# Editing a nanobody against pyrroline-5-carboxylate reductase

The surface this nanobody covered was a patch of short helices and loops on pyrroline-5-carboxylate reductase, a proline biosynthesis enzyme, here from Alphaproteobacteria. Leucines and a valine lay among polar and charged side chains. Every structure was modelled, and computation alone decided whether an edit helped, hurt or made no difference.

Target sequence: MVVDQKLLLVGCGKMGQALLAGWLKDGLFEDNVWVVEPLADNNLQNRFNINFVKSVDSIDPDFHPEIIVFAVKPQVMDDIVPLYLRFVRSQTVFLSIAAGKSTKYLESLLTENASIIRSMPNLPAAVGRGMTVAYKNSNVSNEQKVNATKMLEAVGEVGWIKKESLMDCVTAISGSGPAYIFLLIECLEKSAIELGLNPDLARQLAIVTASGSSEMARKTSESPEMLRKNVTSPGGTTEAALEVLMGSGGLEKLVNAAVIAAENRSRELAE

Starting nanobody: EVQLVESGGGLVQAGGSLRLSCVASGIFSKNSALAWYRQPPGNERDWVATISDKKTAYADSVKGRFTVSRDNAKNTLYLQMNSLEPEDTATYYCWDSEGDIWGQGTLVTVSS

Computed backbone of the complex, before any changes:
């Protein structure tokens, strides 16, 4: 479905590019997108057939976006966000993907009446398999929430939380989680090579097994626990491997410690 | 319904200063973003500066030379313009985000 809304994307680094690619893939916004990115080069502009400018001053004065997305690093938001004060109106939603920056922080840089959505997308959005969690302040209308959901669903699945403090937990799971999966794939590939497999085949085994198993978990109603048990025969090779992974000092404790570290770092970035 | 009236425009030499005022017929909302825009002769309207109760922002072309301020007791928005250049010649408009309300403008001419 085409979302007939004007979008302004502020910042087009790695995450901004992934989101933009997902939004434009099926012509979702057509020609209704402007991007502000001071570091845009010819490669970036050639990749996307849309309006790129280096400064907010260069935006067409007749362009009145319904959605403004802040995809800049948290460290520069104090300098960047106030430049968009002139866009504050009841019809405009400000959507942030910045880690650790609350809706109240954004209100302090704009106005208390600004309609603000805080969201945490993740990098698989670029292939339509993203997971975005969002929180809205009281100024966001029901219609704006519906439209933002449709926009975010163009790049994957969307969940809403009613308690903003949960966003650091979300960051530790779906924000950082792609890196955890890529590392697992690396470890499987390395082990396959050490077992004597050809490097090309080792990579294929690691990637295809991880992606296929994840897709199976996504498409079925069965729990990951049940899926795991269904591929485990008594006395089999899988059972032998799981004894190691589920044993003392195993995967559960290691993942929990990693997630806690990521959550703590997310909270530090909010300060 | 709030109406906005700008004043303080005129002819000034390059390097000079002017102070523009924008008086509202009613009370500015605490939550309003108030802004100055300008329209150079034969050109489109450009953003100049914005002020909320918490923050100010300036276009790159005026940063360091212009200062926006507001006096809520007088229902007045100000633009202090220093170090004026011929490129600053324009009709200046004030704007209130509540209701999307514009003034009628005041002409500033900067001679070389």

Residues are numbered sequentially along each chain, without an antibody numbering scheme. Each candidate was built on the running best and compared with it.

## Y58N

The binder's Y58, in CDR2, only grazed the target's L83. Predicted binding strength for the Y58N variant seemed level with the running best, so the starting design stayed. Asparagine grazed the same leucine, suggesting that the aromatic ring had contributed little.

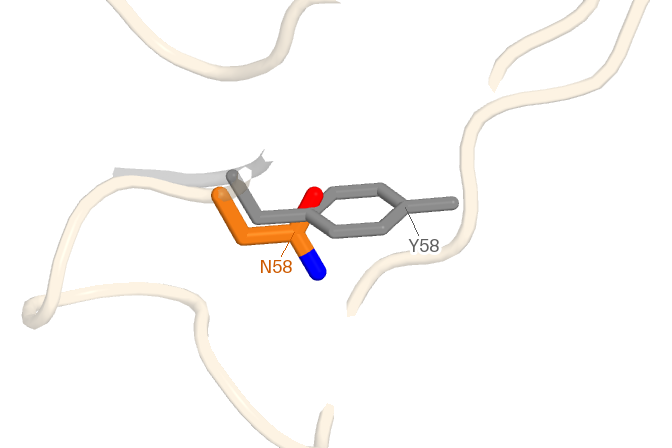
Y58N, with no target residue near enough to draw; close-ups show the old side chain in gray, the new one in orange and target residues in blue. Throughout, dashed lines are the polar contacts of just the one model drawn; the discussion ignores those that don't recur across predictions.

## S32G

In CDR1, the binder's S32 had no lasting contact with the target. In the model, S32G appeared to boost binding, and it became the running best.

Glycine only brushed the target's V88, R89 and T111, but contacts shifted around it. The binder's K30 gained a backbone hydrogen bond to the target's N113, T50 settled against R86, and D53 against T111. Meanwhile, binder residues N31, A57 and D60 lost contacts with N113, P82 and D57, respectively. Glycine's backbone freedom may have let the nanobody seat differently.

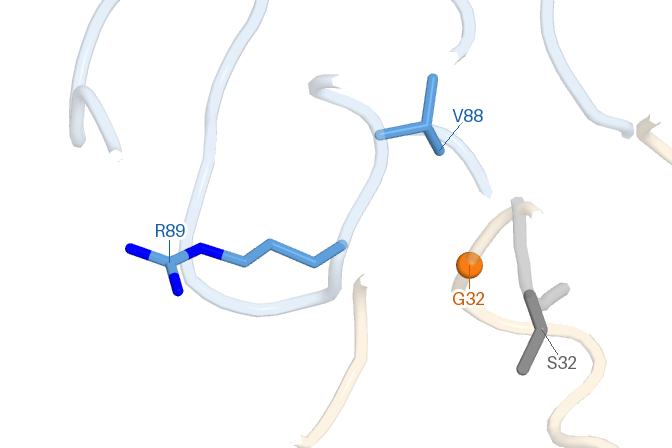
S32G beside the target's V88 and R89, with the old binder laid onto the new pose.

## K55T

The binder's K55, in CDR2, lay against the target's L85 and L109. K55T yielded a binder predicted to grip just as firmly as the running best, and was not kept. Threonine retained only L85, and the binder's D100 lost its packing against the target's H64. Perhaps shedding a charge beside the leucines offset the shorter reach.

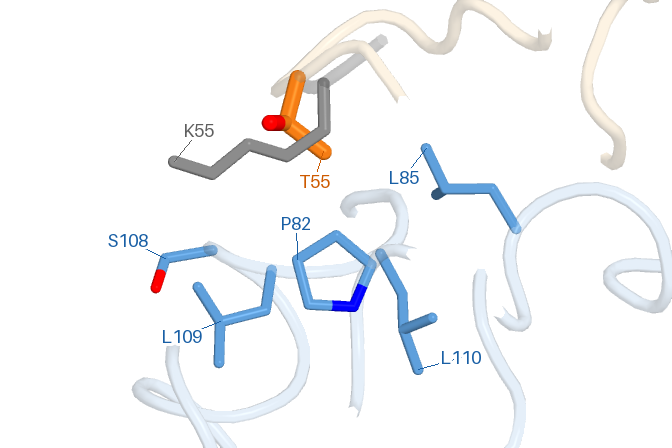
K55T with the target's P82, L85, S108, L109 and L110.

## D53Y

The binder's D53, also in CDR2, rested on the target's T111 and hydrogen-bonded to the backbone of E112, despite sharing that residue's negative charge. My guess from the modelling was that D53Y weakened binding, so aspartate stayed.

Tyrosine removed the charge conflict, packed against both residues and hydrogen-bonded to E112. The binder's A33 and S52 gained contacts too, but hydrogen bonds from its N31 to the target's N113 and from S52 to L110 disappeared, as did W47's packing on the target's D57. This mixed exchange did not clearly explain the decline.

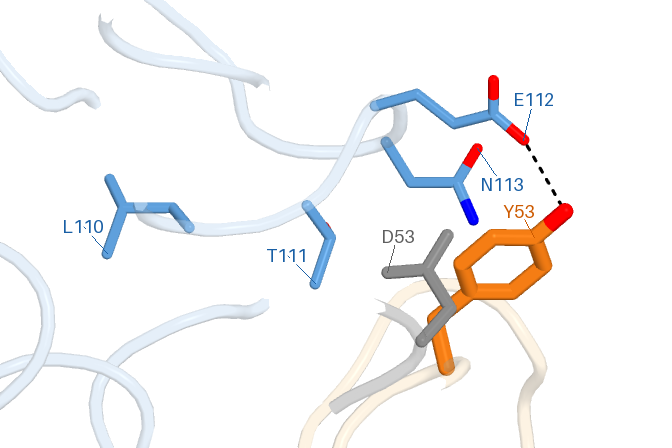
D53Y with the target's L110, T111, E112 and N113.

## K55L

The binder's K55 still leaned on the target's L85 and L109. The K55L variant's predicted grip was tighter than before, and the edit was carried forward.

Leucine kept both contacts and added L110 and T111. The binder's A33 gained packing on the target's R86 and a backbone-to-backbone hydrogen bond with V88, while S52 met L85, although N31, S52 and D53 each lost a hydrogen bond. Leucine probably suited this greasy patch because it was uncharged, unlike lysine, and reached further than threonine.

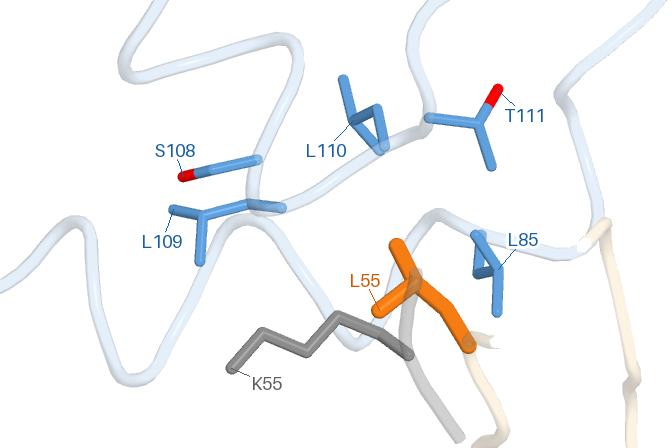
K55L among the target's L85, S108, L109, L110 and T111.

## N31R

The binder's N31, in CDR1, now only skimmed the target's V88, R89, S90 and N113. Following N31R, the modelled complex was more stable, giving a new running best.

Arginine packed on the target's S90, shared a backbone hydrogen bond with it, and hydrogen-bonded to S115 and the backbone of N113. Its length and multiple donors likely suited these polar loops, outweighing the binder's Y37 leaving the target's P61 and D53 again nearing the like-charged E112.

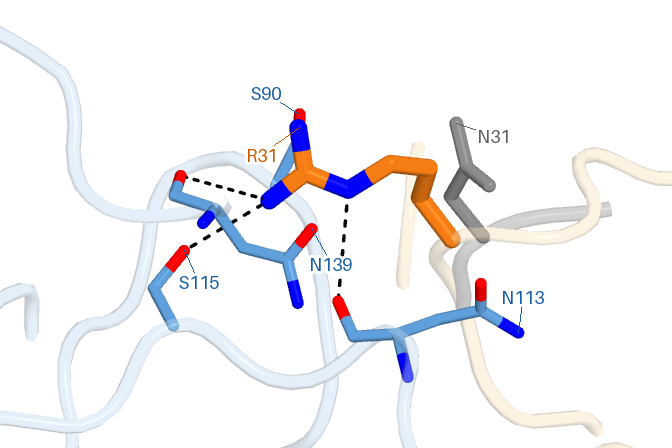
N31R with the target's S90, N113, S115 and N139.

## L55F

The binder's L55 nestled against the target's L85, L109, L110 and T111. Predicted binding strength for L55F seemed far lower than for the running best, so leucine stayed. No reliable pose emerged, leaving the cause uncertain, but a rigid ring may have fitted poorly where a branched chain had fitted well.

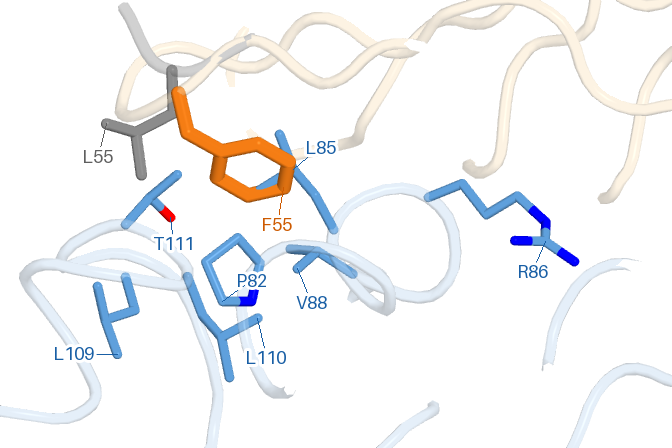
L55F laid onto the earlier design's pose, near the target's P82, L85, R86, V88 and L109 to T111.

## S97E

In CDR3, the binder's S97 hydrogen-bonded to the backbone of the target's V88. By the calculations, S97E appeared to compromise binding severely, and it was dropped. The model could not place this candidate confidently. Glutamate was plausibly too long for the spot and unable to replace serine's hydroxyl as a donor.

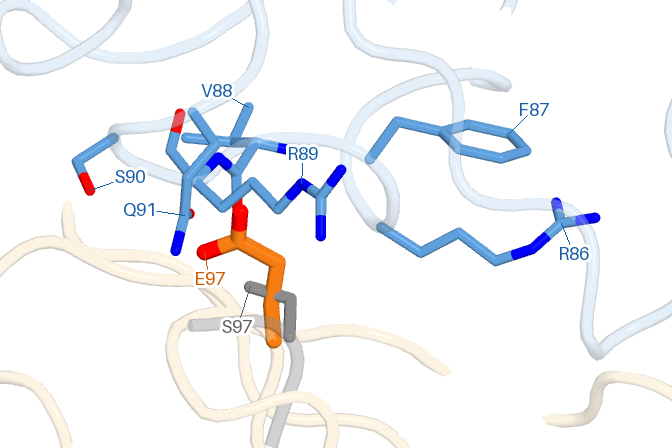
S97E laid onto the earlier design's pose, beside the target's R86 through Q91.

## S97I

The same binder serine, bonded to the target's V88 backbone, was next changed to isoleucine. S97I yielded a binder expected to grip far less firmly, and serine stayed. Again there was no dependable pose. With charged and nonpolar replacements both faring badly, the position probably needed small size, a hydroxyl or both.

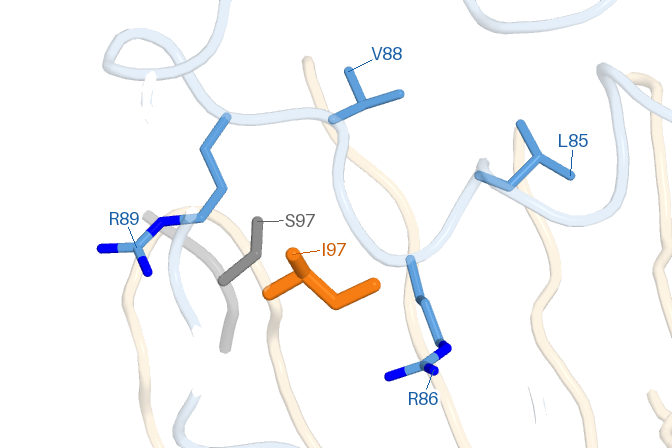
S97I with the target's L85, R86, V88 and R89.

## A33W

The binder's A33, in CDR1, touched the target's R86 and paired backbone to backbone with V88. My reading of the prediction was that A33W greatly weakened binding, and it was set aside. No convincing complex was found. Backbone pairing requires a close approach, which tryptophan's bulk may have prevented.

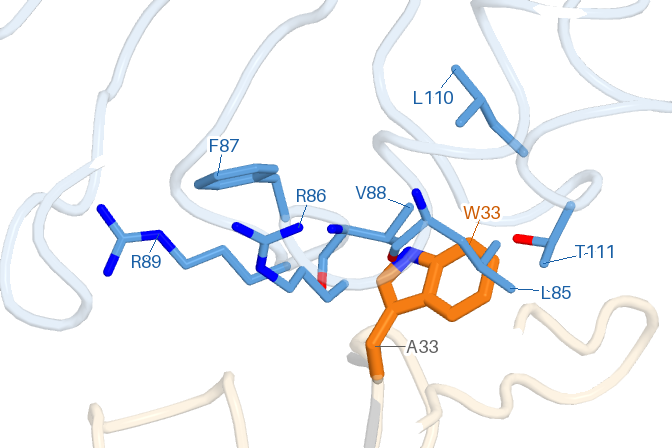
A33W laid onto the earlier design's pose, near the target's L85 through R89, L110 and T111.

## T50I

The binder's T50, in CDR2, sat against the target's L85 and R86. The T50I variant's predicted grip was much looser than before, so threonine remained. Without a trustworthy pose, it was unclear whether the added bulk or the missing hydroxyl was responsible.

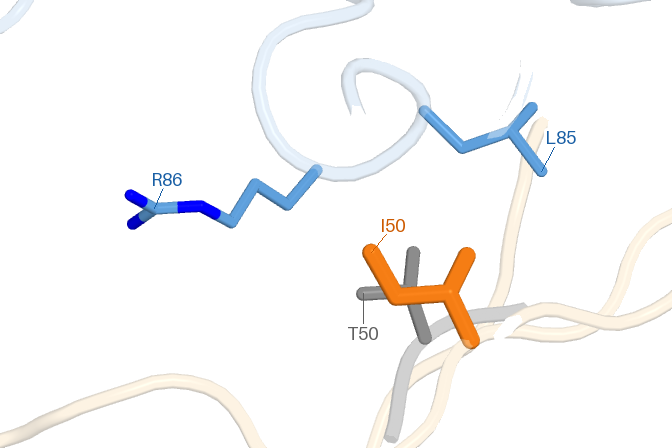
T50I beside the target's L85 and R86.

## S52A

The binder's S52, in CDR2, touched the target's L85 but no longer made its earlier hydrogen bond to L110. Following S52A, the complex was predicted to be more stable, and this became the running best. Alanine kept the same contact, so the contacts alone did not explain the gain. A small nonpolar group may have suited the leucine better than a hydroxyl with no target partner.

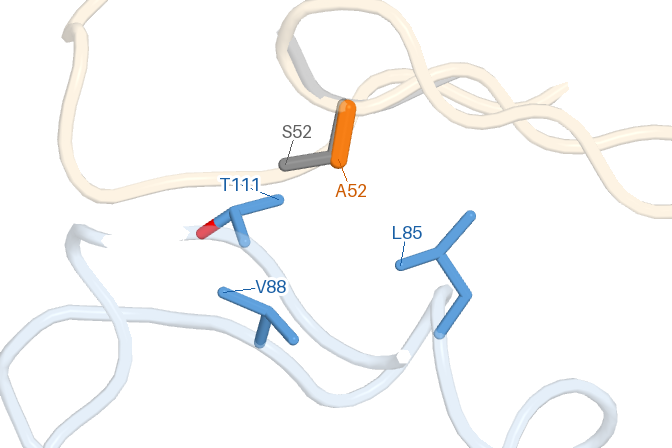
S52A with the target's L85, V88 and T111.

## L55Y

This candidate revisited the binder's L55, still packed against the target's L85, L109, L110 and T111. Computed binding strength for L55Y seemed far below the running best, and leucine was retained.

Tyrosine exchanged L109 for S108, and the binder's A57 lost the target's L85. Together with phenylalanine, this suggested that aromatic rings were a poor shape for the patch.

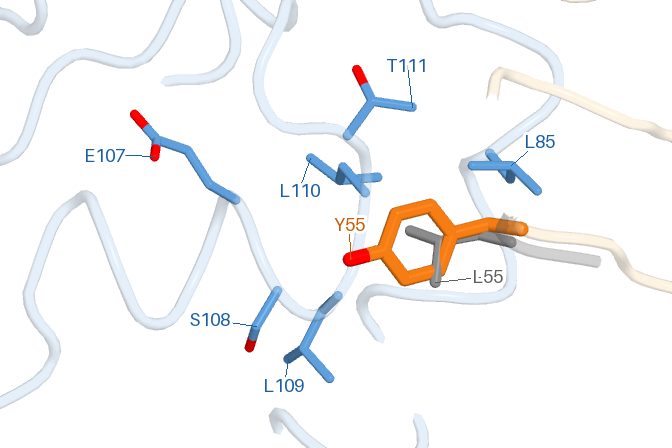
L55Y with the target's L85 and E107 through T111.

## A52E

The binder's A52 touched only the target's L85. In the model, A52E appeared to compromise binding heavily, and it was not kept.

Glutamate actually made more contacts, packing on the target's L85, V88 and T111 and hydrogen-bonding to T111 and N113. The binder's R31 also picked up a backbone hydrogen bond with S90, while A57 lost L85. Burying a charge beside hydrophobic residues probably cost more than these bonds repaid, consistent with alanine outperforming serine.

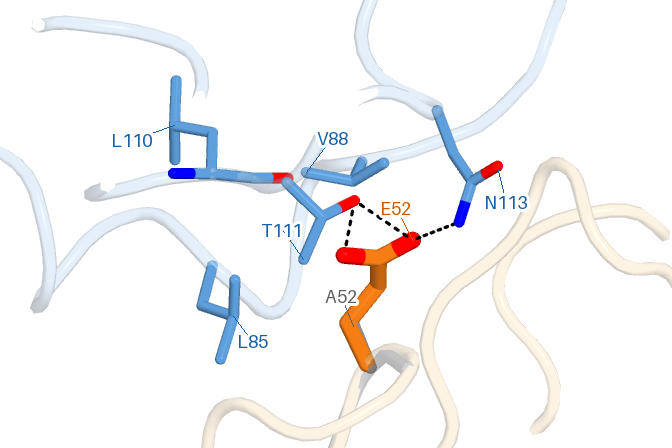
A52E with the target's L85, V88, L110, T111 and N113.

## T56V

The binder's T56, in CDR2, was in marginal contact with the target's L85. T56V yielded a binder predicted to hold just as firmly, leaving the running best unchanged. The similarly shaped valine also only grazed L85, so the hydroxyl apparently mattered little.

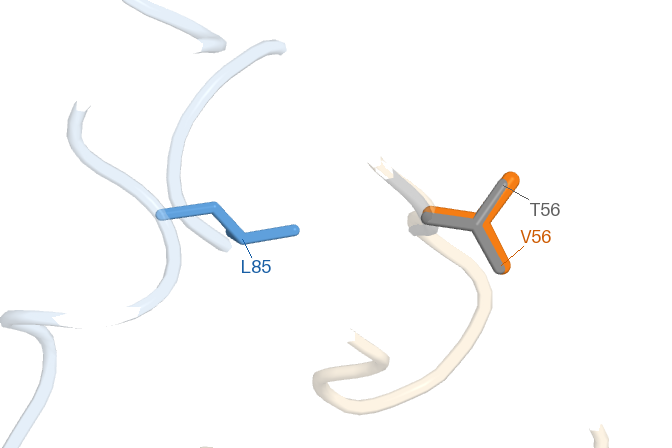
T56V near the target's L85.

## E98D

The binder's E98, in CDR3, packed on the target's S90 and hydrogen-bonded to both its side chain and its backbone. Going by the prediction, my guess was that E98D weakened binding, so glutamate stayed. Aspartate preserved the hydrogen bonding but lost the packing, probably because it was one carbon shorter.

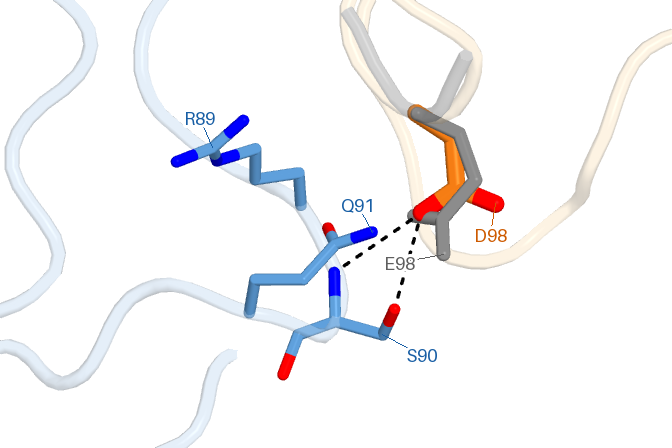
E98D with the target's R89, S90 and Q91.

## The resulting nanobody

The best design carried N31R/S32G/S52A/K55L. It was predicted to bind far better than the starting nanobody, with a confidently modelled interface.

Final sequence: EVQLVESGGGLVQAGGSLRLSCVASGIFSKRGALAWYRQPPGNERDWVATIADKLTAYADSVKGRFTVSRDNAKNTLYLQMNSLEPEDTATYYCWDSEGDIWGQGTLVTVSS

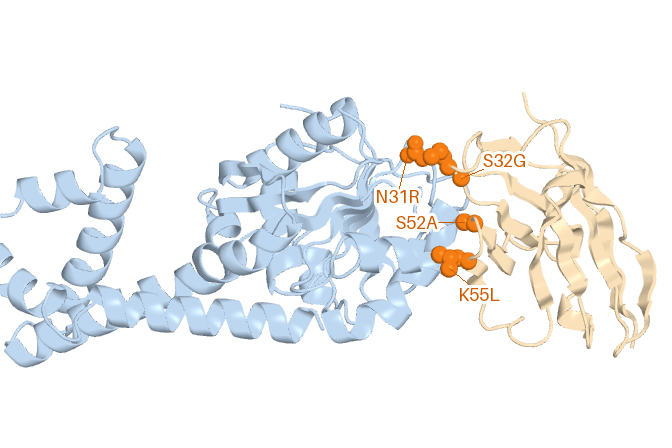
The whole final complex, with the target in pale blue, the binder in pale orange and side chains that differ from the start as orange spheres.

## What this target wants from a binder

The predictions favored a close nonpolar fit around the target's L85, L109 and L110, with leucine at binder position 55, alanine at 52 and threonine retained at 50. Along the target's V88 backbone, they favored small binder residues: alanine at 33, serine at 97 and flexible glycine nearby at 32.

The polar loops were best served by long side chains, with the binder's R31 reaching the target's S90, N113 and S115, and E98 holding S90. The binder's Y37, W47 and W95 met the target's R86, and D100 met H64, though none of these was edited. Binder positions 56 and 58 tolerated the one edit each received.

The predictions argued against aromatic rings at binder positions 33, 53 and 55, larger side chains at 50 and 97, a negative charge at 52 and a shorter acid at 98. They favored side chains matched in size and polarity to their surroundings, even over ones that made more contacts.